The target was an acetyltransferase (GNAT) family protein from Paenibacillaceae.

Target sequence: MNIFHEIPSTKEYIDLRHRADLRTGTVTDAATALANSLFCVTLRDELSGLIGMGRIIGDGGCYYQIVDVIVNSDSQDHGSGGMVMRELVGYLDQHASETAEVLVISDLTGLKLYQEYGFKLVYPDFYGMVRKP

Starting minibinder sequence: MSEEEYKELVFESLASEGEPVHTFESEEDALEFIRKVAREEPGSVKLVEFEGKLYALIIEADGSVDVLFLADR

Folding the sequences together gives this model.
Amino acid sequence: MNIFHEIPSTKEYIDLRHRADLRTGTVTDAATALANSLFCVTLRDELSGLIGMGRIIGDGGCYYQIVDVIVNSDSQDHGSGGMVMRELVGYLDQHASETAEVLVISDLTGLKLYQEYGFKLVYPDFYGMVRKP
Amino acid sequence: MSEEEYKELVFESLASEGEPVHTFESEEDALEFIRKVAREEPGSVKLVEFEGKLYALIIEADGSVDVLFLADR
């Protein structure tokens, strides 16, 4: 298992999301999303190819967001999630200003992983909100 | 997923979006178009018709182009 600083192909990305039972948008949206990434890491297995990833989007100044953290459900100390998060946070430490806001949206299963890397719930002082058409 | 499954996904997505089709009579013109979009439009998807065949061009972030045969026309 190897980690790389690279953007996967559109086909690989869509396939990874399908294997993880995640919603995929159009092929056009996927290609656009990947090309607009500030930073991306991939986990690759010699036999299986792309098996995990994580991505940073944002304006490069005031706002950054971690998205598409797709890893095995292995939450062990040497797990895939820790490998991805270390690289993503390394990028943020190097490139994001101290005043930049860095956000992530997590379900319950990912919460501990992000907290280990310094992310904190903003509730109850602030509320995360989503808009669905 | 299989190559066939991916092709179906691409075709369904592009059909629903109503993407314009770029029709070329010569291979030279088609290749020039491909080189132009690879340079200028990473992260885009194009529909191309050439010699009665429909293709999707998926322009990757690094400027490489994945050419996917969709259908005979």
């Amino acid at each position: 298992m190897n980690i790389f600083h690279e953007i996967p192909s559109t086909k690989e990305y869509i396939d990874l999301r399908h294997r993880a039972d995640l919603r995929t948008g159009t092929v056009t949206d996927a290609a656009t999303a990947l090309a607009n990434s500030l930073f991306c890491v991939t986990l690759r297995d010699e036999l299986s190819g792309l098996i995990g990833m994580g991505r940073i989007i944002g304006d490069g100044g005031c706002y950054y967001q971690i998205v598409d953290v797709i890893v095995n459900s292995d939450s062990q100390d040497h797990g895939s999630g820790g490998m991805v998060m270390r690289e993503l946070v390394g990028y943020l430490d190097q490139h994001a200003s101290e005043t930049a806001e860095v956000l992530v949206i997590s379900d319950l299963t990912g919460l501990k992983l992000y907290q280990e890397y310094g992310f904190k719930l903003v509730y109850p002082d602030f509320y995360g909100m989503v808009r669905k058409p | 997923m299989s190559e066939e499954e991916y092709k179906e996904l691409v075709f369904e997505s592009l059909a629903s979006e109503g993407e314009p089709v770029h029709t070329f009579e010569s291979e030279e013109d088609a290749l020039e178009f491909i080189r132009k979009v690879a340079r200028e439009e990473p992260g885009s998807v194009k529909l191309v018709e050439f010699e009665g065949k429909l293709y999707a061009l998926i322009i990757e972030a690094d400027g490489s182009v994945d050419v996917l045969f969709l259908a005979d026309r």

All structures and binding effects were computed, and none was tested experimentally.

Round 1 made G43V in the binder's second strand, where Gly43 hydrogen-bonded through its backbone to target Thr32. Predicted binding suffered badly. The variant could not be placed reliably on the target, perhaps because such a close backbone approach left no room for a side chain.

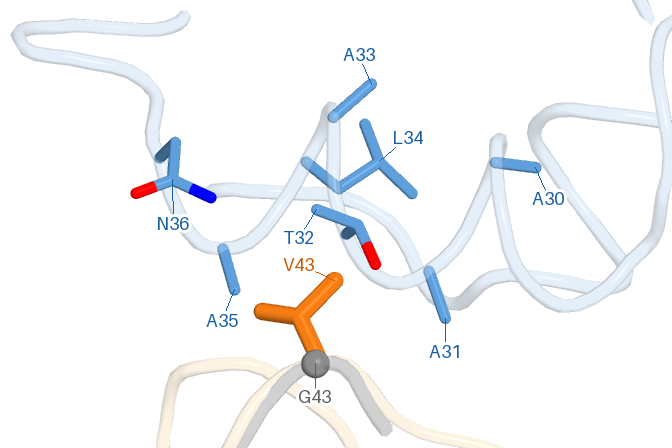
G43V overlaid on the earlier pose, with the old residue gray, the new one orange and target residues Ala30 to Asn36 blue. Throughout, dashed lines are the polar contacts of just the one model drawn; only those that persist from model to model count as bonds in the text.

Round 2 tried E19Y at a binder loop glutamate with no lasting target contact. The computed result was a loss relative to the reference, still the starting design. Tyr19 lay against target Thr28, an added contact that did not explain the loss.

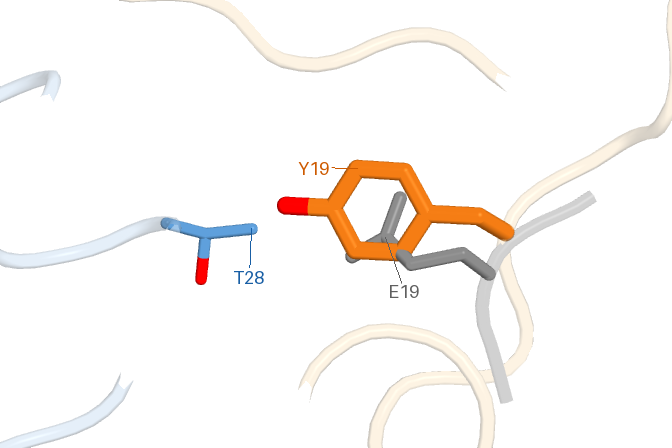
E19Y beside target Thr28.

Round 3 made Y6W in the binder's first helix, where Tyr6 rested on target Lys11. Next to the reference, the variant was predicted to bind better, and it became the new reference. Trp6 touched target Thr10, Lys11, Ile14 and Val27, although binder Met1 left target His18. The larger ring probably covered this partly nonpolar patch more fully.

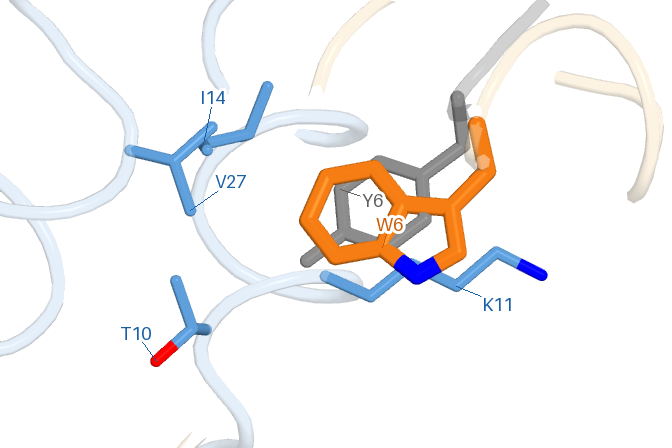
Y6W with target Thr10, Lys11, Ile14 and Val27.

Round 4 combined M1D+E17L+E60W. Binder Met1 had hydrogen-bonded through its backbone to target Asp15, Glu17 to target Thr26 and Thr28, and Glu60 to target Thr10. Modelling suggested far poorer binding. No dependable complex emerged; lost hydrogen bonds were a plausible cause, but no single replacement could be blamed.

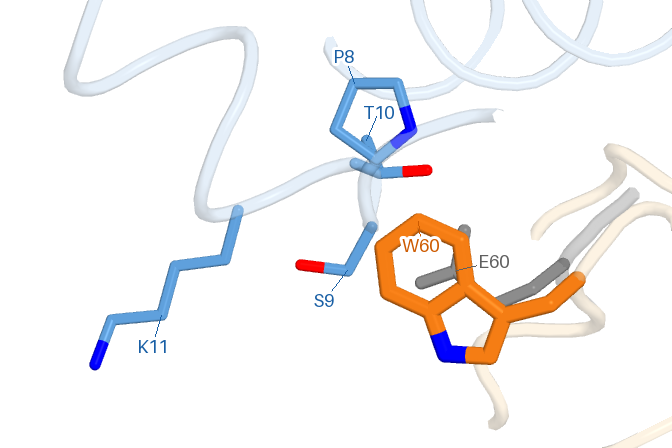
E60W overlaid on the earlier pose, near target Pro8 to Lys11.

Round 5 tried I58L in the binder's third strand, where Ile58 grazed target Thr10 and Val27. Predicted affinity decreased. Leu58 grazed the same residues, so the contacts offered no explanation.

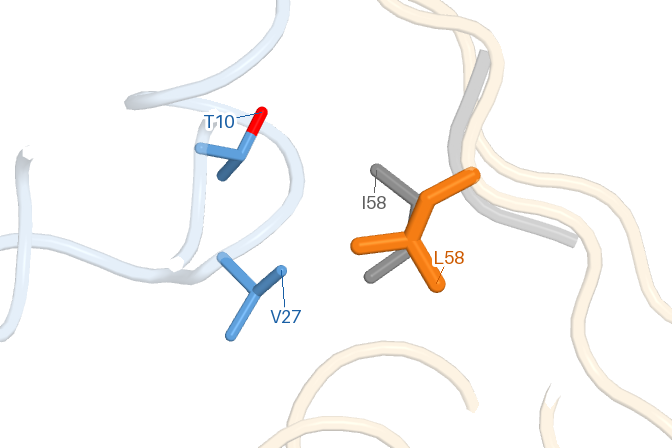
I58L with target Thr10 and Val27.

Round 6 made K46F in the binder's second strand, where Lys46 had no consistent target partner. The replacement was computed to be binding-neutral and was not kept. Phe46 found no partner either, which probably explained the tolerance.

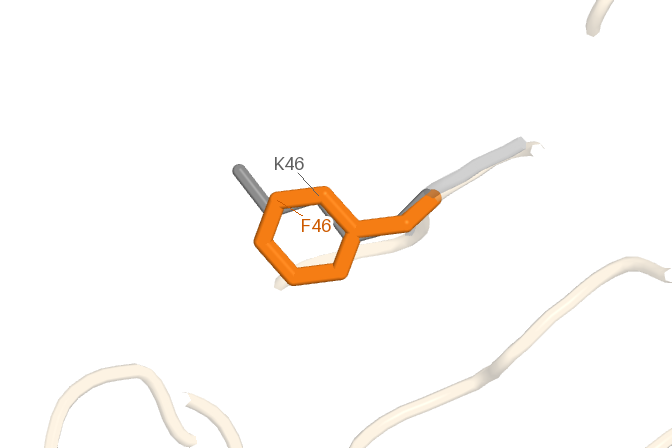
K46F, with no target residue near enough to draw.

Round 7 tried S13N in the binder's first helix, where Ser13 touched target Val27 and hydrogen-bonded to its backbone. Predicted binding was essentially unaffected, and serine stayed. Asn13 preserved the bond while leaning on target Thr26, suggesting that either small polar side chain could serve.

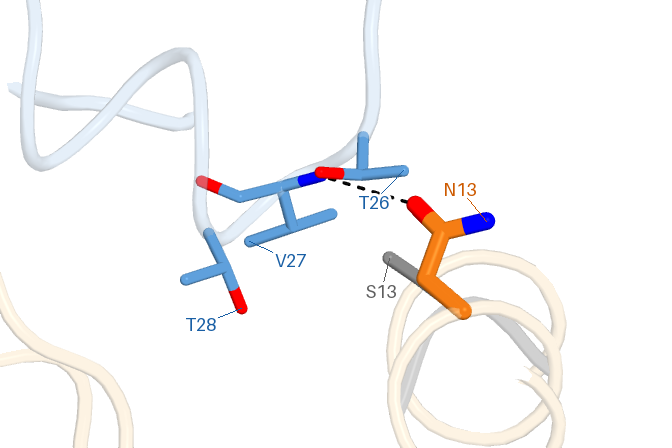
S13N with target Thr26, Val27 and Thr28.

Round 8 made G43H at the binder glycine whose backbone paired with target Thr32. The modelled result was a large loss relative to the reference. His43 met target Ala35, but the Thr32 bonds vanished, and binder Val10 and Glu60 lost their packing against target Val27 and Thr10, respectively. As with valine, a side chain here seemed to obstruct close approach.

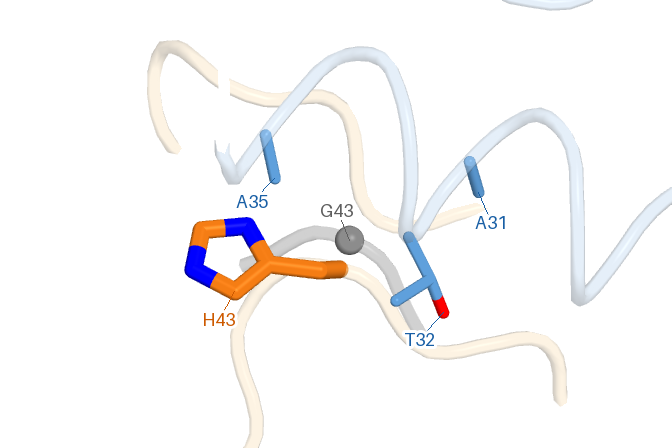
G43H with target Ala31, Thr32 and Ala35.

Round 9 combined M1I+S44G+A61S. Binder Met1 had contacted target Asp15, Ser44 had brushed target Ala31, and Ala61 had sat against target Ile7 and Ala35. Next to the reference, the variant was predicted to bind far worse. Ile1 kept the backbone bond to Asp15 and touched target His18, Gly44 made no lasting contact, and Ser61 kept alanine's partners. Binder Ser13 and Glu17 gained contacts with target Thr28, but Glu17 also neared target Asp29. Charge repulsion, a looser strand or a hydroxyl among nonpolar neighbours could each have contributed.

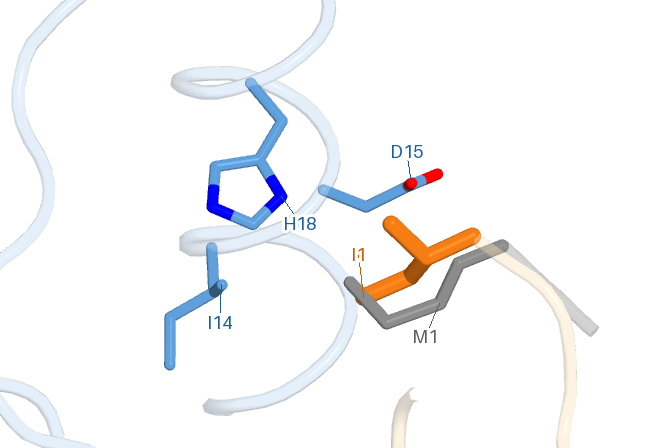
M1I with target Ile14, Asp15 and His18.

Round 10 tried E60V in the binder's third strand, where Glu60 lay against target Ser9 and Thr10 and hydrogen-bonded to the latter's backbone and side chain. The calculation suggested much poorer binding. Val60 held no target contact, and binder Ala61 lost target Ile7. Valine's inability to accept those hydrogen bonds was the likely cause.

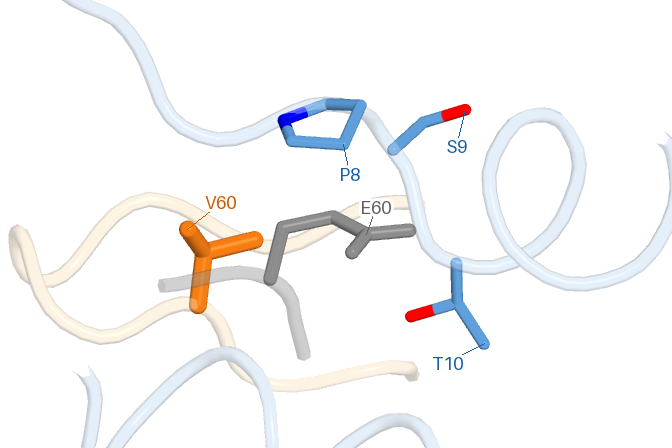
E60V with target Pro8, Ser9 and Thr10.

Round 11 made E17M in the binder's first helix, where Glu17 hydrogen-bonded to target Thr26 and Thr28. Expected affinity decreased. Met17 rested on Thr28, and binder Ser13 gained hydrogen bonds to that threonine, apparently too little to make up for the carboxylate's bonds.

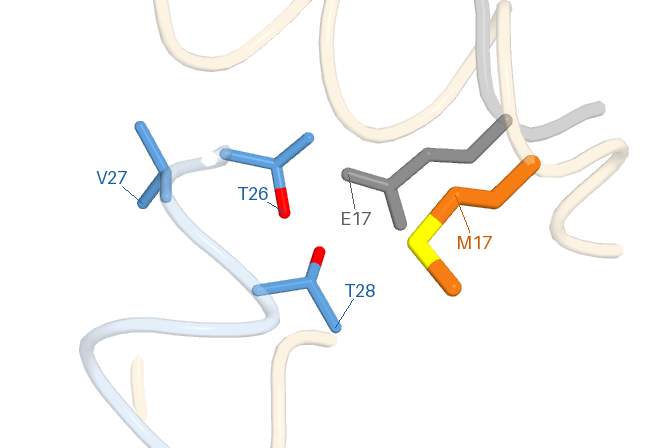
E17M with target Thr26, Val27 and Thr28.

Round 12 combined E17D+V45Y+A61E. Binder Glu17 had bonded to target Thr26 and Thr28, Val45 had touched target Val27 and Thr28, and Ala61 had met target Ile7 and Ala35. The set was a large loss for predicted binding. No reliable arrangement was found. Shorter reach at 17, crowding at 45 and charge on a nonpolar patch at 61 were possible causes that this round could not separate.

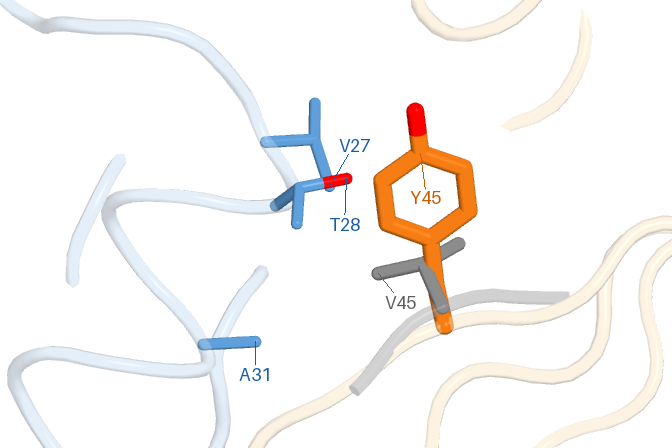
V45Y overlaid on the earlier pose, near target Val27, Thr28 and Ala31.

Round 13 made W6Y+T23V+V45A. Binder Trp6 had covered target Thr10, Lys11, Ile14 and Val27, Thr23 in the first strand had no regular partner, and Val45 had met target Val27 and Thr28. Modelled binding suffered. Tyr6 retained only Lys11, Val23 remained unengaged, and Ala45 merely skimmed Thr28. Reduced coverage at 6 and 45 may have outweighed the packing gained by binder Met1, Ser13 and Ile58.

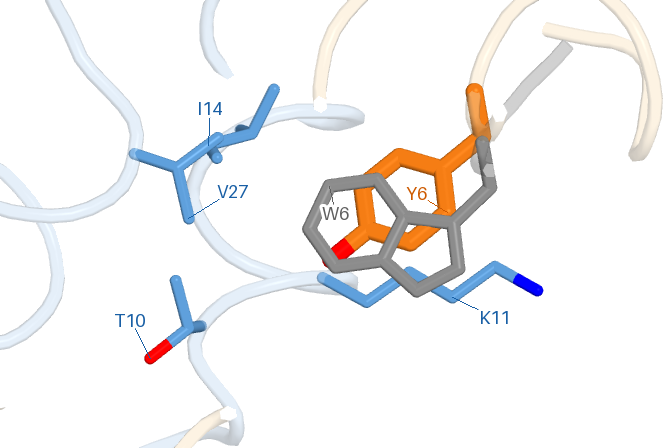
W6Y with target Thr10, Lys11, Ile14 and Val27.

Round 14 tried V45Y alone, at the binder's second-strand valine against target Val27 and Thr28. The computed result was a large loss relative to the reference. Tyr45 touched only Thr28, and binder Ser13 traded its bond to Val27 for bonds to Thr28. The ring was probably too bulky to settle against Val27.

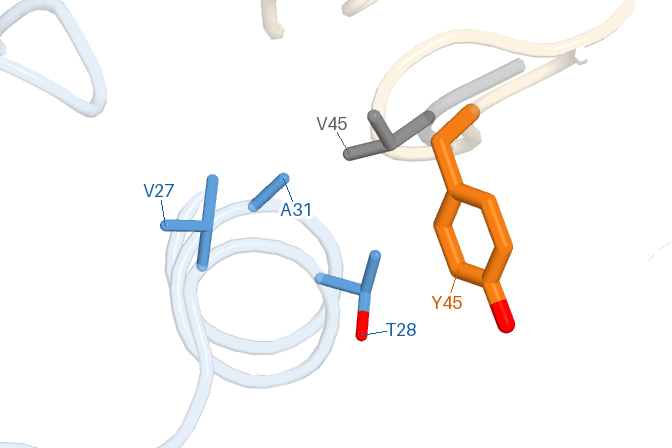
V45Y with target Val27, Thr28 and Ala31.

Round 15 made W6L at the binder tryptophan spanning target Thr10, Lys11, Ile14 and Val27. Next to the reference, the variant was predicted to bind far worse. Leu6 reached only Lys11, though binder Met1 and Ile58 gained packing against target His18 and Thr10, respectively. Like tyrosine, leucine seemed too small to bridge the patch.

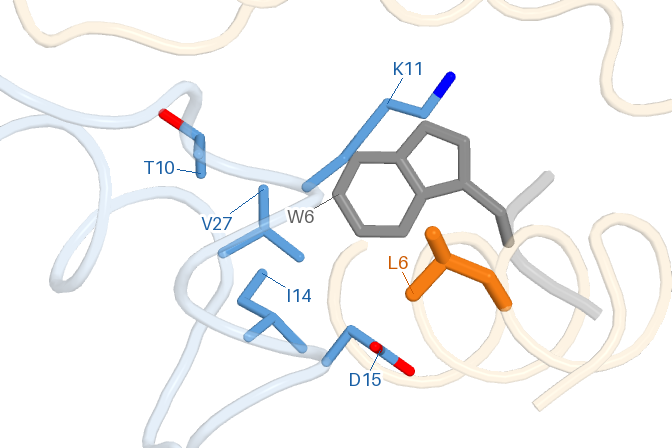
W6L with target Thr10, Lys11, Ile14, Asp15 and Val27.

Round 16 tried E60R at the binder glutamate that touched target Ser9 and hydrogen-bonded to Thr10. Modelling suggested much poorer binding. Arg60 kept only Ser9, and binder Ala61 again lost target Ile7. Together with the valine result, this implied that the start of the target's helix favored a hydrogen-bond acceptor, and that length alone was insufficient.

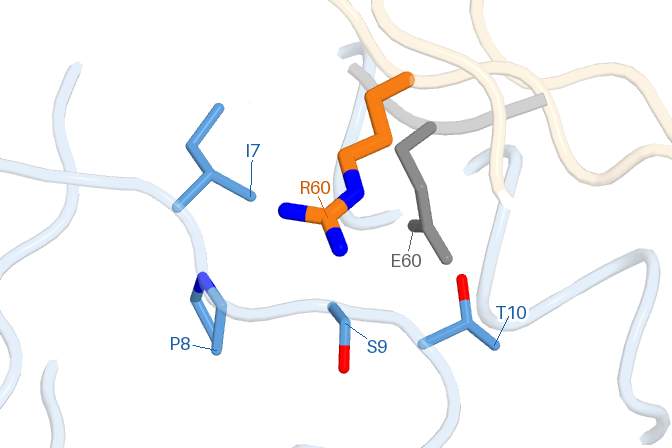
E60R with target Ile7, Pro8, Ser9 and Thr10.

Round 17 made V45L at the binder valine lying against target Val27 and Thr28. Predicted affinity increased, and the variant, carrying Trp6 and Leu45, became the reference. Leu45 kept both partners, while Thr28 gained hydrogen bonds from binder Ser13 and packing from binder Glu17. Similar Ser13 bonds had appeared with tyrosine, so the likelier advantage was leucine's added reach without the loss of Val27.

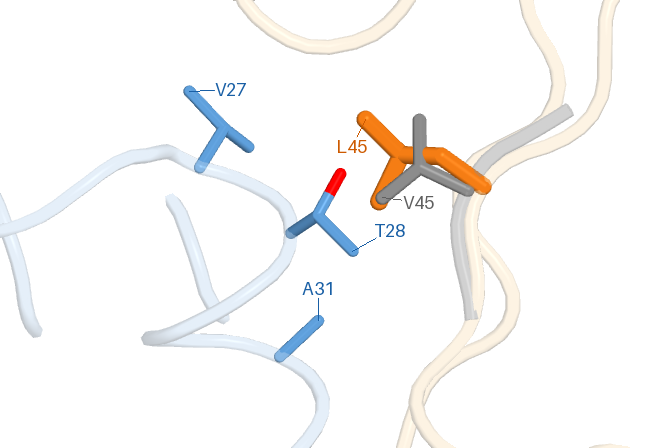
V45L with target Val27, Thr28 and Ala31.

Round 18 combined F11K+E19A+I58L. Binder Phe11 in the first helix and Glu19 in a loop had no lasting target contacts, and Ile58 grazed target Thr10. The set was a gain for predicted binding and was kept. Lys11 and Ala19 stayed unengaged, Leu58 settled against Thr10, binder Met1 gained packing against target Ile14 and Asp15, and binder Leu45 lost target Thr28. I58L alone had been unfavorable on an earlier reference, so no single replacement could be credited.

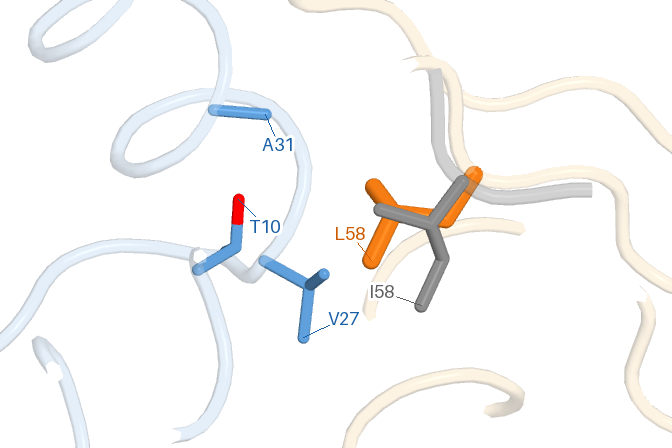
I58L with target Thr10, Val27 and Ala31.

The best design overall carried Y6W+F11K+E19A+V45L+I58L. Its interface was modelled with confidence, and it was predicted to bind far better than the starting design.

Final sequence: MSEEEWKELVKESLASEGAPVHTFESEEDALEFIRKVAREEPGSLKLVEFEGKLYALLIEADGSVDVLFLADR

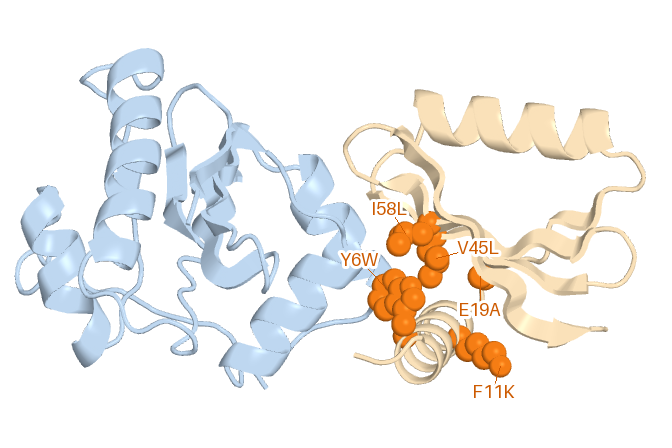
The final complex, with the target pale blue, the binder pale orange and the changed side chains as orange spheres.

The predictions favored a binder that combined nonpolar coverage with hydrogen bonds to the target's threonines. Coverage came from tryptophan at binder position 6, spanning target Thr10, Lys11, Ile14 and Val27, and from a medium aliphatic residue at 45, preferably leucine, which joined binder Val10 against Val27. The polar contacts called for glycine at 43 beside target Thr32, glutamate at 60 for target Thr10, glutamate at 17 for target Thr28, and serine or asparagine at 13 for the Val27 backbone. Binder Glu3 formed a salt bridge with target Lys11, and binder Ala61 fitted against target Ile7 and Ala35, though neither was tested alone. The changes the predictions disfavored were a side chain at 43, a smaller residue at 6, a bulky ring at 45, and removal of the carboxylate at 17 or 60.